# Side-chain changes in a minibinder against a CBS domain protein

The target is a putative CBS domain-containing protein from Rhodospirillales, and the sequence used here may be just one domain of it.

Target sequence: MKVSKFLKLHGMLLLTMHPDFTLAEAARRFAQPVGSRKFSLAVVTDVDDHVLGVLSLGDIAHALGKYEEKAAHMLVRDVMTTAITSCGVDDDLEDVLKRMAGTGIRHMPVLEGGKLSGLVARRDALEFLYQQASLDVAHLTDWLFRSDARY

The site is mostly helical, and a 67-residue minibinder meets it chiefly with its first two helices.

Starting design: MSEEDTEEFREFLRAVLRFLEENGADIDLDNPADREKFLDFLEKAFDYFIENGKPPPPEKMEELMKQ

The predicted pose of the binder on its target:
């Protein structure tokens, strides 16, 4: 299955941030779930959706532990991870999962034409592919039960 | 990725499906706590698959489900 198909069917539940946000602003964005979803990672982008880095709740917590009250005024660009691994919309989702397992990466930004198009979270991709496999088995079983027993 | 690697991954998913059909009767995926436990198990089973090149055997899956 292509990453583009996964993004279309699963939907884009993605938190983005500007690199000039303060860590206080970033923390507030993480604290505001979308529906039942809580975010553990944000993709840092410019105004043209170029990916500049990623920021985790752990990054904010680390900055608070190290810089204390000063951390709240630090910028996302000062704390974010810039050495990121990304994938393309035409990549195979199973290959992306294997790359994530081999490297310990749990999230991979998706690029299209050099711009952010989505995010693959390992947990979401595994759940999705499991559900597809479960539906394939159920579909085959349903087809067999509809068959005329006289065959 | 090769056709053999794709089939190995599908066999992994089928092995998980078989295990849950045989051993997962008390797991309700509409229950948020059960769903979270399932997803933790699925991620651990996938890590095993990547490390070993094969799905966890049923005894290992039982162990991973209890963690």
């Amino acid at each position: 299955m292509k990453v583009s198909k996964f993004l279309k069917l699963h939907g884009m539940l993605l938190l983005t941030m500007h690199p000039d946000f303060t860590l206080a602003e970033a923390a507030r964005r993480f604290a505001q779930p979308v529906g039942s979803r809580k975010f553990s990672l944000a993709v840092v982008t410019d105004v043209d959706d170029h990916v500049l880095g990623v920021l985790s709740l752990g990054d904010i917590a680390h900055a608070l532990g190290k810089y204390e009250e000063k951390a709240a005024h630090m910028l996302v660009r000062d704390v974010m991870t810039t050495a990121i691994t990304s994938c393309g919309v035409d990549d195979d989702l199973e290959d992306v999962l294997k790359r994530m397992a081999g490297t310990g990466i749990r999230h991979m930004p998706v690029l299209e034409g050099g711009k952010l198009s989505g995010l693959v979270a390992r947990r979401d991709a595994l759940e999705f592919l499991y559900q597809q496999a479960s539906l394939d088995v159920a579909h085959l079983t349903d087809w067999l039960f509809r068959s005329d027993a006289r065959y | 990725m090769s056709e053999e690697d794709t089939e190995e991954f599908r066999e992994f998913l089928r092995a998980v499906l078989r295990f849950l059909e045989e051993n997962g009767a008390d797991i309700d995926l509409d229950n948020p706590a059960d769903r979270e436990k399932f997803l933790d198990f699925l991620e651990k089973a996938f890590d095993y698959f990547i490390e070993n090149g094969k799905p966890p055997p049923p005894e290992k899956m039982e162990e991973l489900m209890k963690q």

Binder helix 1 runs from the target's charged E94, D95 and K98 to its L129, Y130, A133 and S134. Binder helix 2 also reaches Y130, covers the target's nonpolar L97, A101 and L126, and pairs charges with its R106, R122, R123 and E127. All structures and changes in binding described here are computed, not measured.

## Variant 1: L13Q

Upon L13Q, the complex is predicted to form about as readily as before. In binder helix 1, L13 rests against the target's L129, Y130 and A133. Glutamine keeps the A133 contact and hydrogen bonds to the backbone of L129, while the binder's V16, E36 and L42 give up contacts elsewhere. The new bond may offset the lost packing. The starting design remains the best design so far.

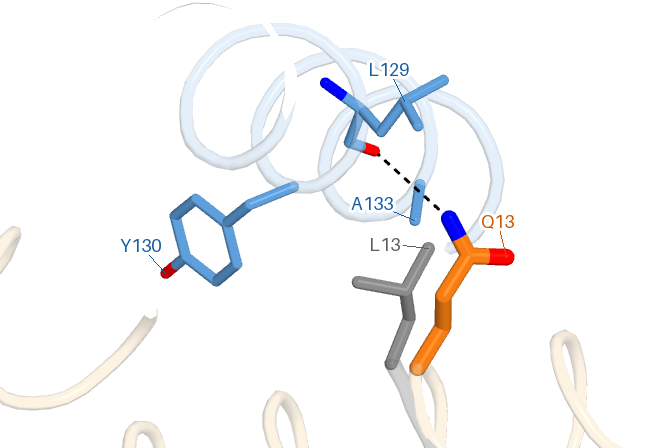
L13Q beside target L129, Y130 and A133, with the old side chain in gray, the new one in orange and target residues in blue. Only one of the repeated predictions is pictured each time, with dashes for its possible hydrogen bonds; the discussion ignores those that don't recur across predictions.

## Variant 2: L20I + D47R

With L20I + D47R applied, predicted binding is greatly reduced. The binder's L20, in helix 1, lies against target Y130, which isoleucine only grazes. In helix 2, D47 forms a salt bridge with target R122, whereas arginine finds no lasting partner. Placing a positive charge near R122 is a likely cost, though the effects of the two changes cannot be separated. Neither is kept.

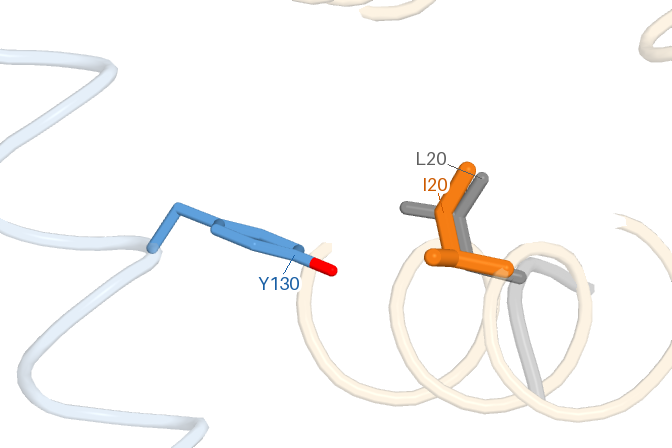
L20I beside target Y130.

## Variant 3: R10E + F38L

For R10E + F38L, the computed verdict on binding is strongly unfavorable. The binder's R10, in helix 1, has no stable target contact to lose, while F38 in helix 2 sits against target Y130. The variant cannot be placed reliably on the target, so its contacts are unknown. Loss of the aromatic ring may matter, as may the charge reversal. Both changes are dropped.

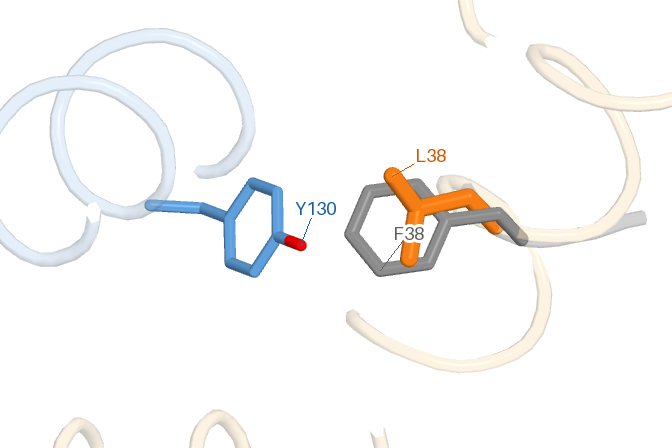
F38L with target Y130.

## Variant 4: F38I

With F38I alone, predicted binding goes down sharply, and no dependable model of the complex emerges. This isolates binder position 38. Isoleucine is hydrophobic, but it is smaller than phenylalanine and branches close to the backbone, so it probably cannot replace a broad, flat ring against target Y130. F38 stays.

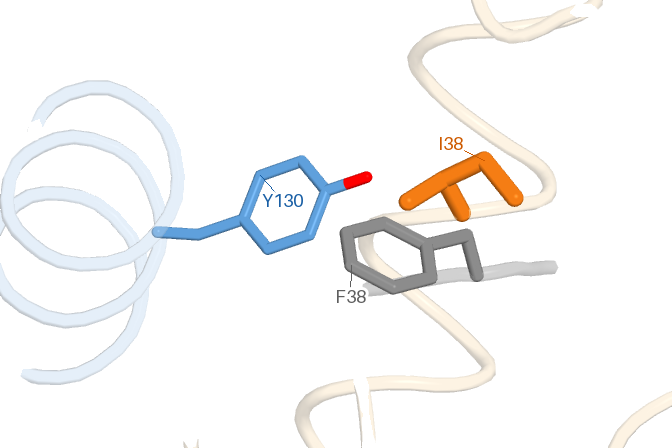
F38I with target Y130.

## Variant 5: L17I

Upon L17I, the complex is predicted to form more readily. The binder's L17, in helix 1, contacts target Y130, A133 and S134. Isoleucine keeps these partners and, in this model, also reaches V137, one turn further along the target helix. The two side chains are alike in size and hydrophobicity, so the gain probably comes from shape. L17I is carried forward in the new best design so far.

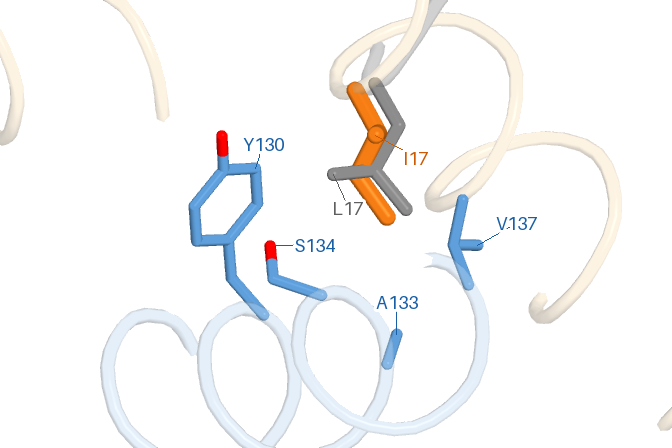
L17I among target Y130, A133, S134 and V137.

## Variant 6: L13V + E43D

With L13V + E43D applied, binding is expected to be much weaker. Valine at binder position 13 still meets target Y130 and A133 but no longer reaches L129. In binder helix 2, E43 forms salt bridges with target R106, R122 and R123 and lies along R123. Aspartate retains the bridges to R106 and R122 and adds a backbone hydrogen bond with R122, but loses R123. Both changes shorten a side chain, suggesting that reach matters at one or both positions. Neither is kept.

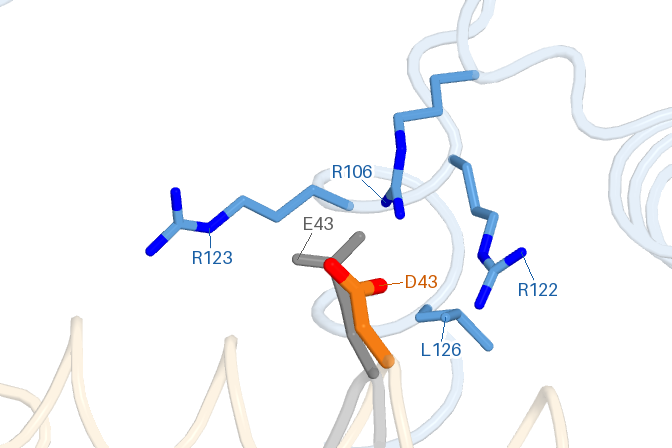
E43D near target R106, R122, R123 and L126.

## Variant 7: E36R + E43Y

The predicted verdict on E36R + E43Y is heavily against binding. Both glutamates sit in binder helix 2, where E36 holds target R123 through a salt bridge and a backbone hydrogen bond, and E43 engages the wider arginine cluster. The variant has no trustworthy bound arrangement. Removing two acids and adding a positive charge plausibly makes this face a poor match for the basic patch. Both glutamates stay.

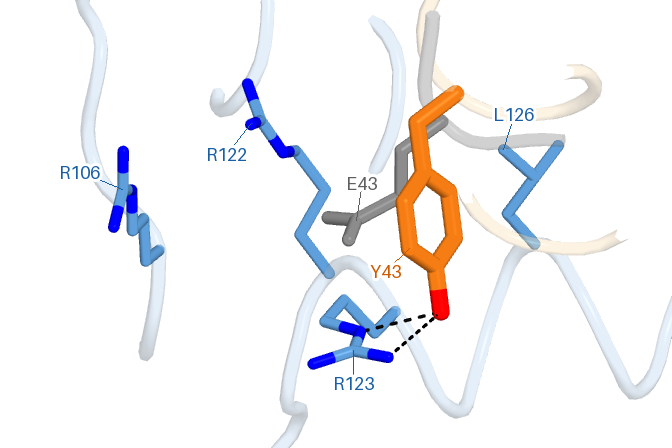
E43Y with target R106, R122, R123 and L126.

## Variant 8: L20Y + R35A

Under L20Y + R35A, modelled binding goes down. Despite its size, tyrosine at binder position 20 makes only glancing contact with target Y130, where leucine sits more closely. Alanine at position 35, in binder helix 2, removes the salt bridge to target E127. Either loss could account for the decline, and the pair is set aside.

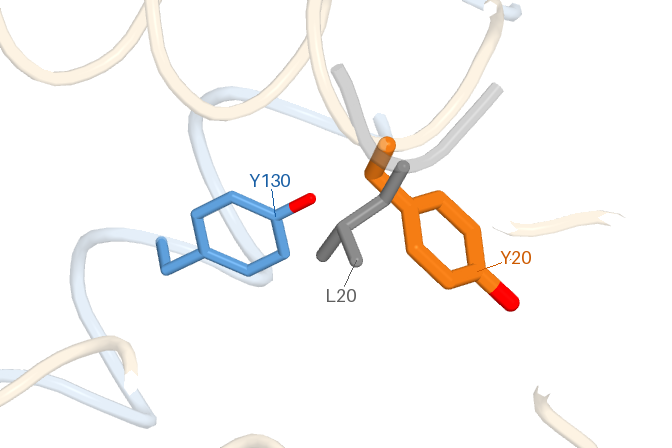
L20Y beside target Y130.

## Variant 9: F9V + R10Y

Upon F9V + R10Y, the complex is expected to form more readily. In binder helix 1, F9 touches target E94 and L129, while the smaller valine touches E94 and K98. Tyrosine gives the previously unengaged position 10 a contact with target A133.

Other binder residues adjust too: M1 leaves target E94 and T6 meets it, E8 gains a salt bridge to target K98, and F46 also reaches that lysine. Helix 1 may be settling into a better fit, though neither change can take the credit alone. Both join L17I in the best design so far.

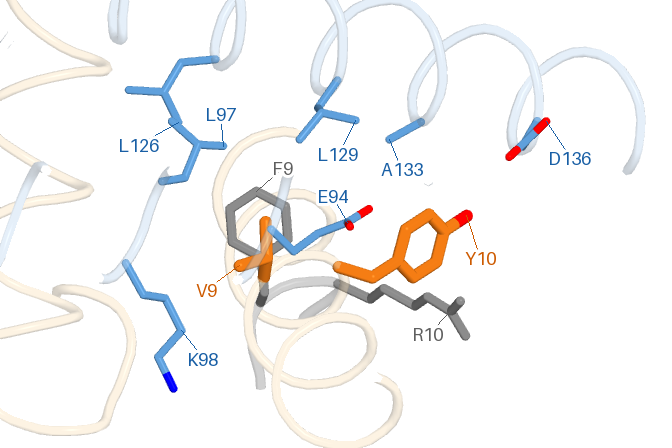
F9V + R10Y with target E94, L97, K98, L126, L129, A133 and D136.

## Variant 10: I17Q + L42F

With I17Q + L42F applied, computed binding is severely reduced. Beforehand, the binder's I17 lies against target Y130, A133 and S134, and L42 in helix 2 meets target L126. Afterward, the binder's placement is too uncertain to assign contacts. A polar amide may suit the surface around A133 poorly, and a rigid ring may not fit the space that leucine fills. Neither change is kept.

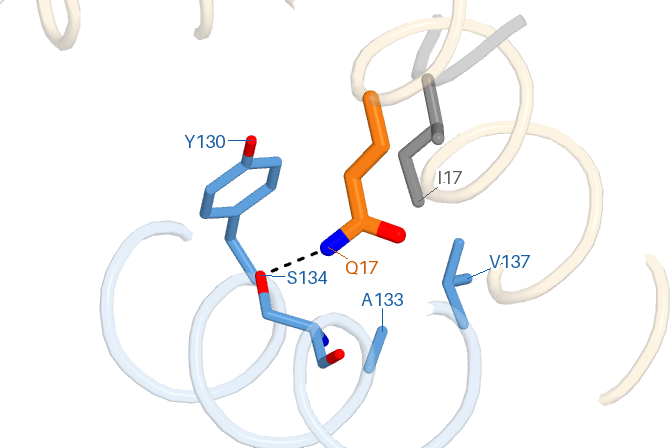
I17Q with target Y130, A133, S134 and V137.

## Variant 11: E36W + E43W

For E36W + E43W, the binding prediction is very unfavorable. The binder's W36 makes no lasting target contact, so the bonds from E36 to target R123 disappear. W43 spreads over target L97, A101, R122 and L126, but cannot form the salt bridges that E43 makes with R122 and R123. The added nonpolar contact apparently fails to repay the lost charge pairing, and both changes are discarded.

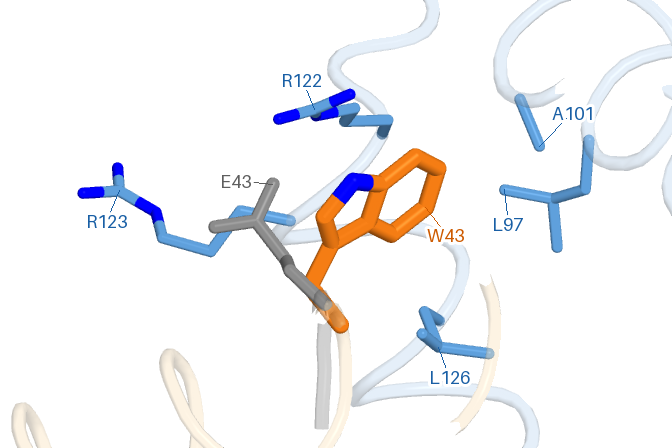
E43W among target L97, A101, R122, R123 and L126.

## Variant 12: L42W + E43W

Predicted binding falls steeply with L42W + E43W. The changes replace the binder leucine that touches target L126 and the glutamate that pairs with target R122 and R123. No convincing complex is obtained. Adjacent tryptophans may crowd helix 2 away from the target, on top of removing a complementary charge. The best design so far is unchanged.

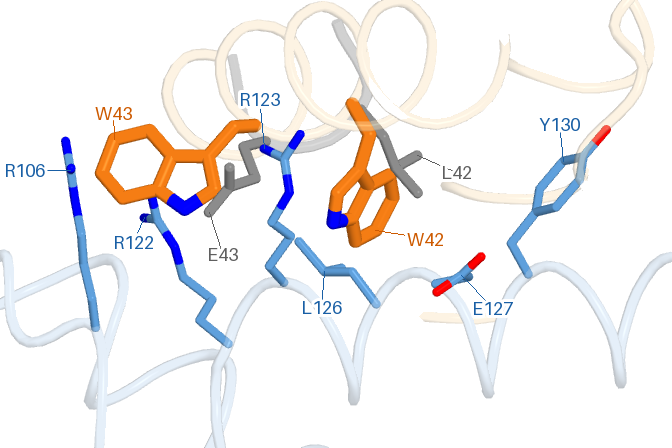
L42W + E43W laid onto the earlier design's pose, with target R106, R122, R123, L126, E127 and Y130.

## Variant 13: D5S + I50V

Upon D5S + I50V, the modelled complex forms more readily. Early in binder helix 1, D5 makes a salt bridge with target K98 but also sits near the like charge of target D95. Neutral serine hydrogen bonds to both and rests against target E94. In binder helix 2, V50 keeps the same target partners as isoleucine, K98 and A101.

Relief of charge repulsion is a plausible explanation, although a contribution from valine cannot be excluded. Both changes are carried forward, alongside F9V, R10Y and L17I.

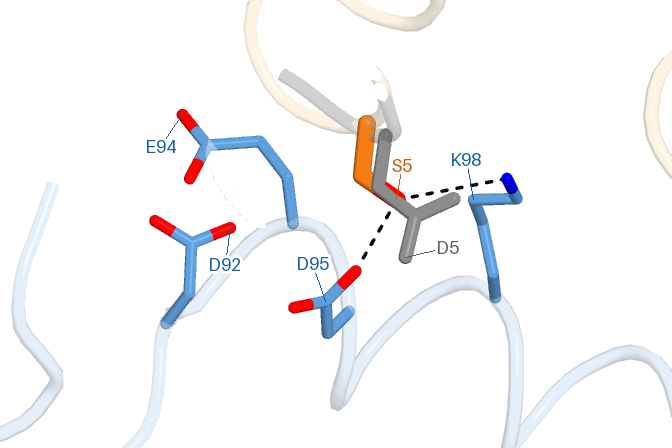
D5S near target D92, E94, D95 and K98.

## Variant 14: Y10Q + L42K

With Y10Q + L42K applied, binding is predicted to be far weaker. The binder's Y10 and L42 normally contact target A133 and L126, respectively, and the variant yields no reliable binding geometry. Lysine would bring a charge against a nonpolar leucine, which is generally costly, and glutamine may cover A133 less well than a ring does. Neither is kept.

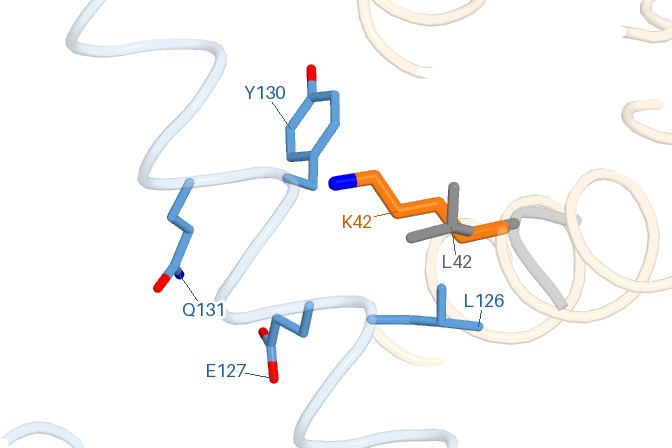
L42K laid onto the earlier design's pose, with target L126, E127, Y130 and Q131.

## Variant 15: F38L + L42F

On F38L + L42F, the computed binding verdict is decidedly unfavorable, with a large loss. The pair effectively moves a ring one turn along binder helix 2. L38 loses hold of target Y130, while F42 takes up Y130 and leaves target L126. The binder's E36 also loses its backbone hydrogen bond to target R123. A ring at position 42 seems to be no substitute for one at 38, and the swap is dropped.

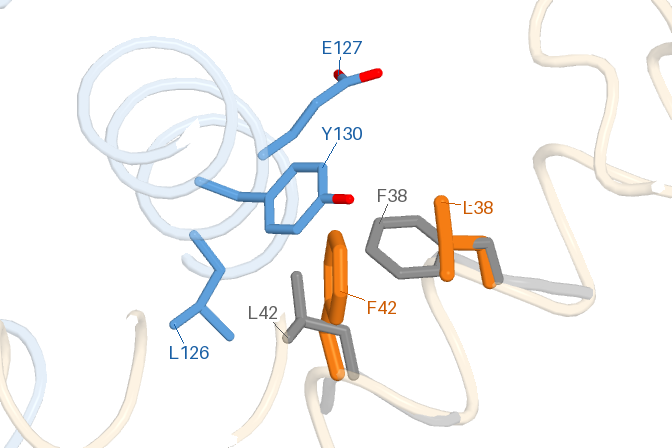
F38L + L42F with target L126, E127 and Y130.

## Variant 16: V16I + L42F

With V16I + L42F, expected binding goes down a long way. In binder helix 1, I16 touches target Y130 just as valine does. F42 keeps target L126 and adds Y130, while the binder's E36 again loses its backbone hydrogen bond to target R123.

These contacts do not readily explain so large a drop. Every variant containing L42F fares badly, which hints at crowding, but that change is never tested alone. V16 and L42 stay.

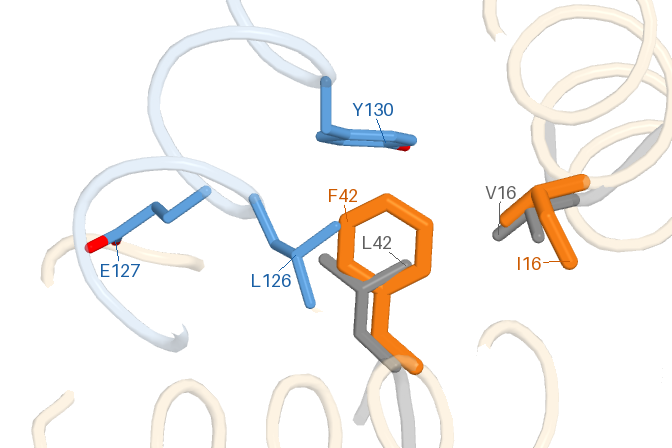
V16I + L42F with target L126, E127 and Y130.

## Variant 17: V9H + L13G

Upon V9H + L13G, the complex is predicted to form far less readily. Histidine at binder position 9 hydrogen bonds to target E94 but gives up K98. Glycine at position 13 leaves target L129 and Y130 and scarcely reaches A133.

Nearby, the binder's S5 loses its hydrogen bond to target K98, and its T6 and Y10 part from target E94 and A133. Helix 1 appears to loosen broadly, perhaps because glycine leaves a gap and favors helices poorly. A new contact between binder E43 and target L126 does not seem to compensate. Neither change is kept.

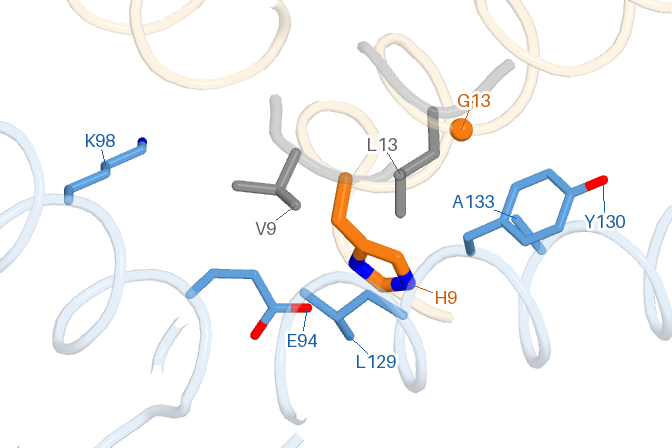
V9H + L13G with target E94, K98, L129, Y130 and A133.

## Variant 18: S5T

With S5T applied, predicted binding is roughly maintained. Threonine at binder position 5 keeps the hydrogen bond to target D95 and lies against E94, D95 and K98, but lacks serine's hydrogen bond to K98. Extra packing may balance the missing bond. S5 is retained.

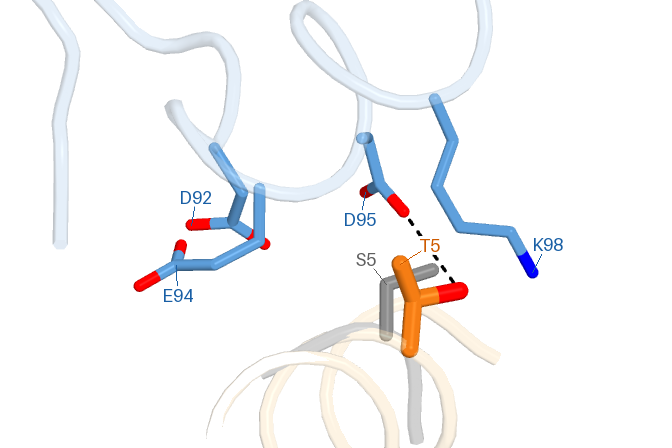
S5T near target D92, E94, D95 and K98.

## The final design

The best design overall is variant 13, which carries D5S + F9V + R10Y + L17I + I50V. It is predicted to bind far better than the starting design, and its interface is modelled with confidence.

Final sequence: MSEESTEEVYEFLRAVIRFLEENGADIDLDNPADREKFLDFLEKAFDYFVENGKPPPPEKMEELMKQ

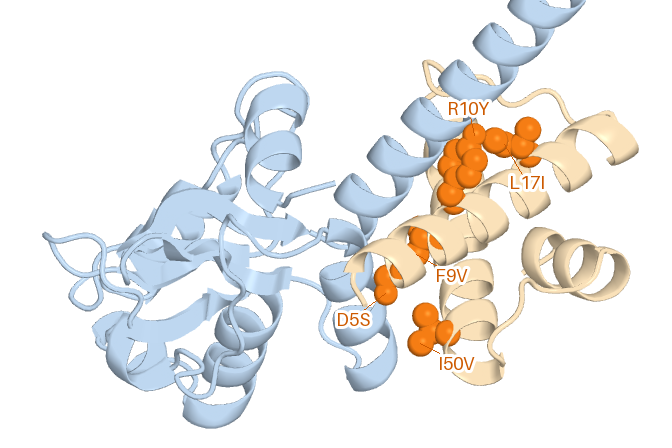
The final complex, with the target in pale blue, the binder in pale orange and side chains that differ from the start as orange spheres.

## What this target wants from a binder

The predictions favor a closely fitted nonpolar surface over target L126, L129, Y130 and A133. The binder supplies it with L13, V16, I17, F38 and L42. Single changes support isoleucine over leucine at 17 and phenylalanine over isoleucine at 38. Position 13 tolerates glutamine, so length may matter more there than strict hydrophobicity. The binder's F46, never varied, and V50 extend the packing toward target K98 and A101.

Opposite target R122 and R123, the favored designs keep acids at binder positions 36, 40, 43 and 47, while binder R35 pairs with target E127. The evidence here comes from modelled contacts and paired changes, and position 40 is untested. At the mixed charges of target E94, D95 and K98, the predictions favor a small, neutral hydroxyl side chain at binder position 5, either serine or threonine, both tested alongside V50. They also favor V9 together with Y10, a pair that brings binder E8 into a salt bridge with target K98.

The predictions argue against removing the ring at binder position 38. With less certainty, since these changes come in pairs, they also discourage shrinking 13, making 17 polar, placing a ring or a positive charge at 42, shortening E43, or trading the acids of helix 2 for aromatic or basic residues, even when the replacement touches more of the target.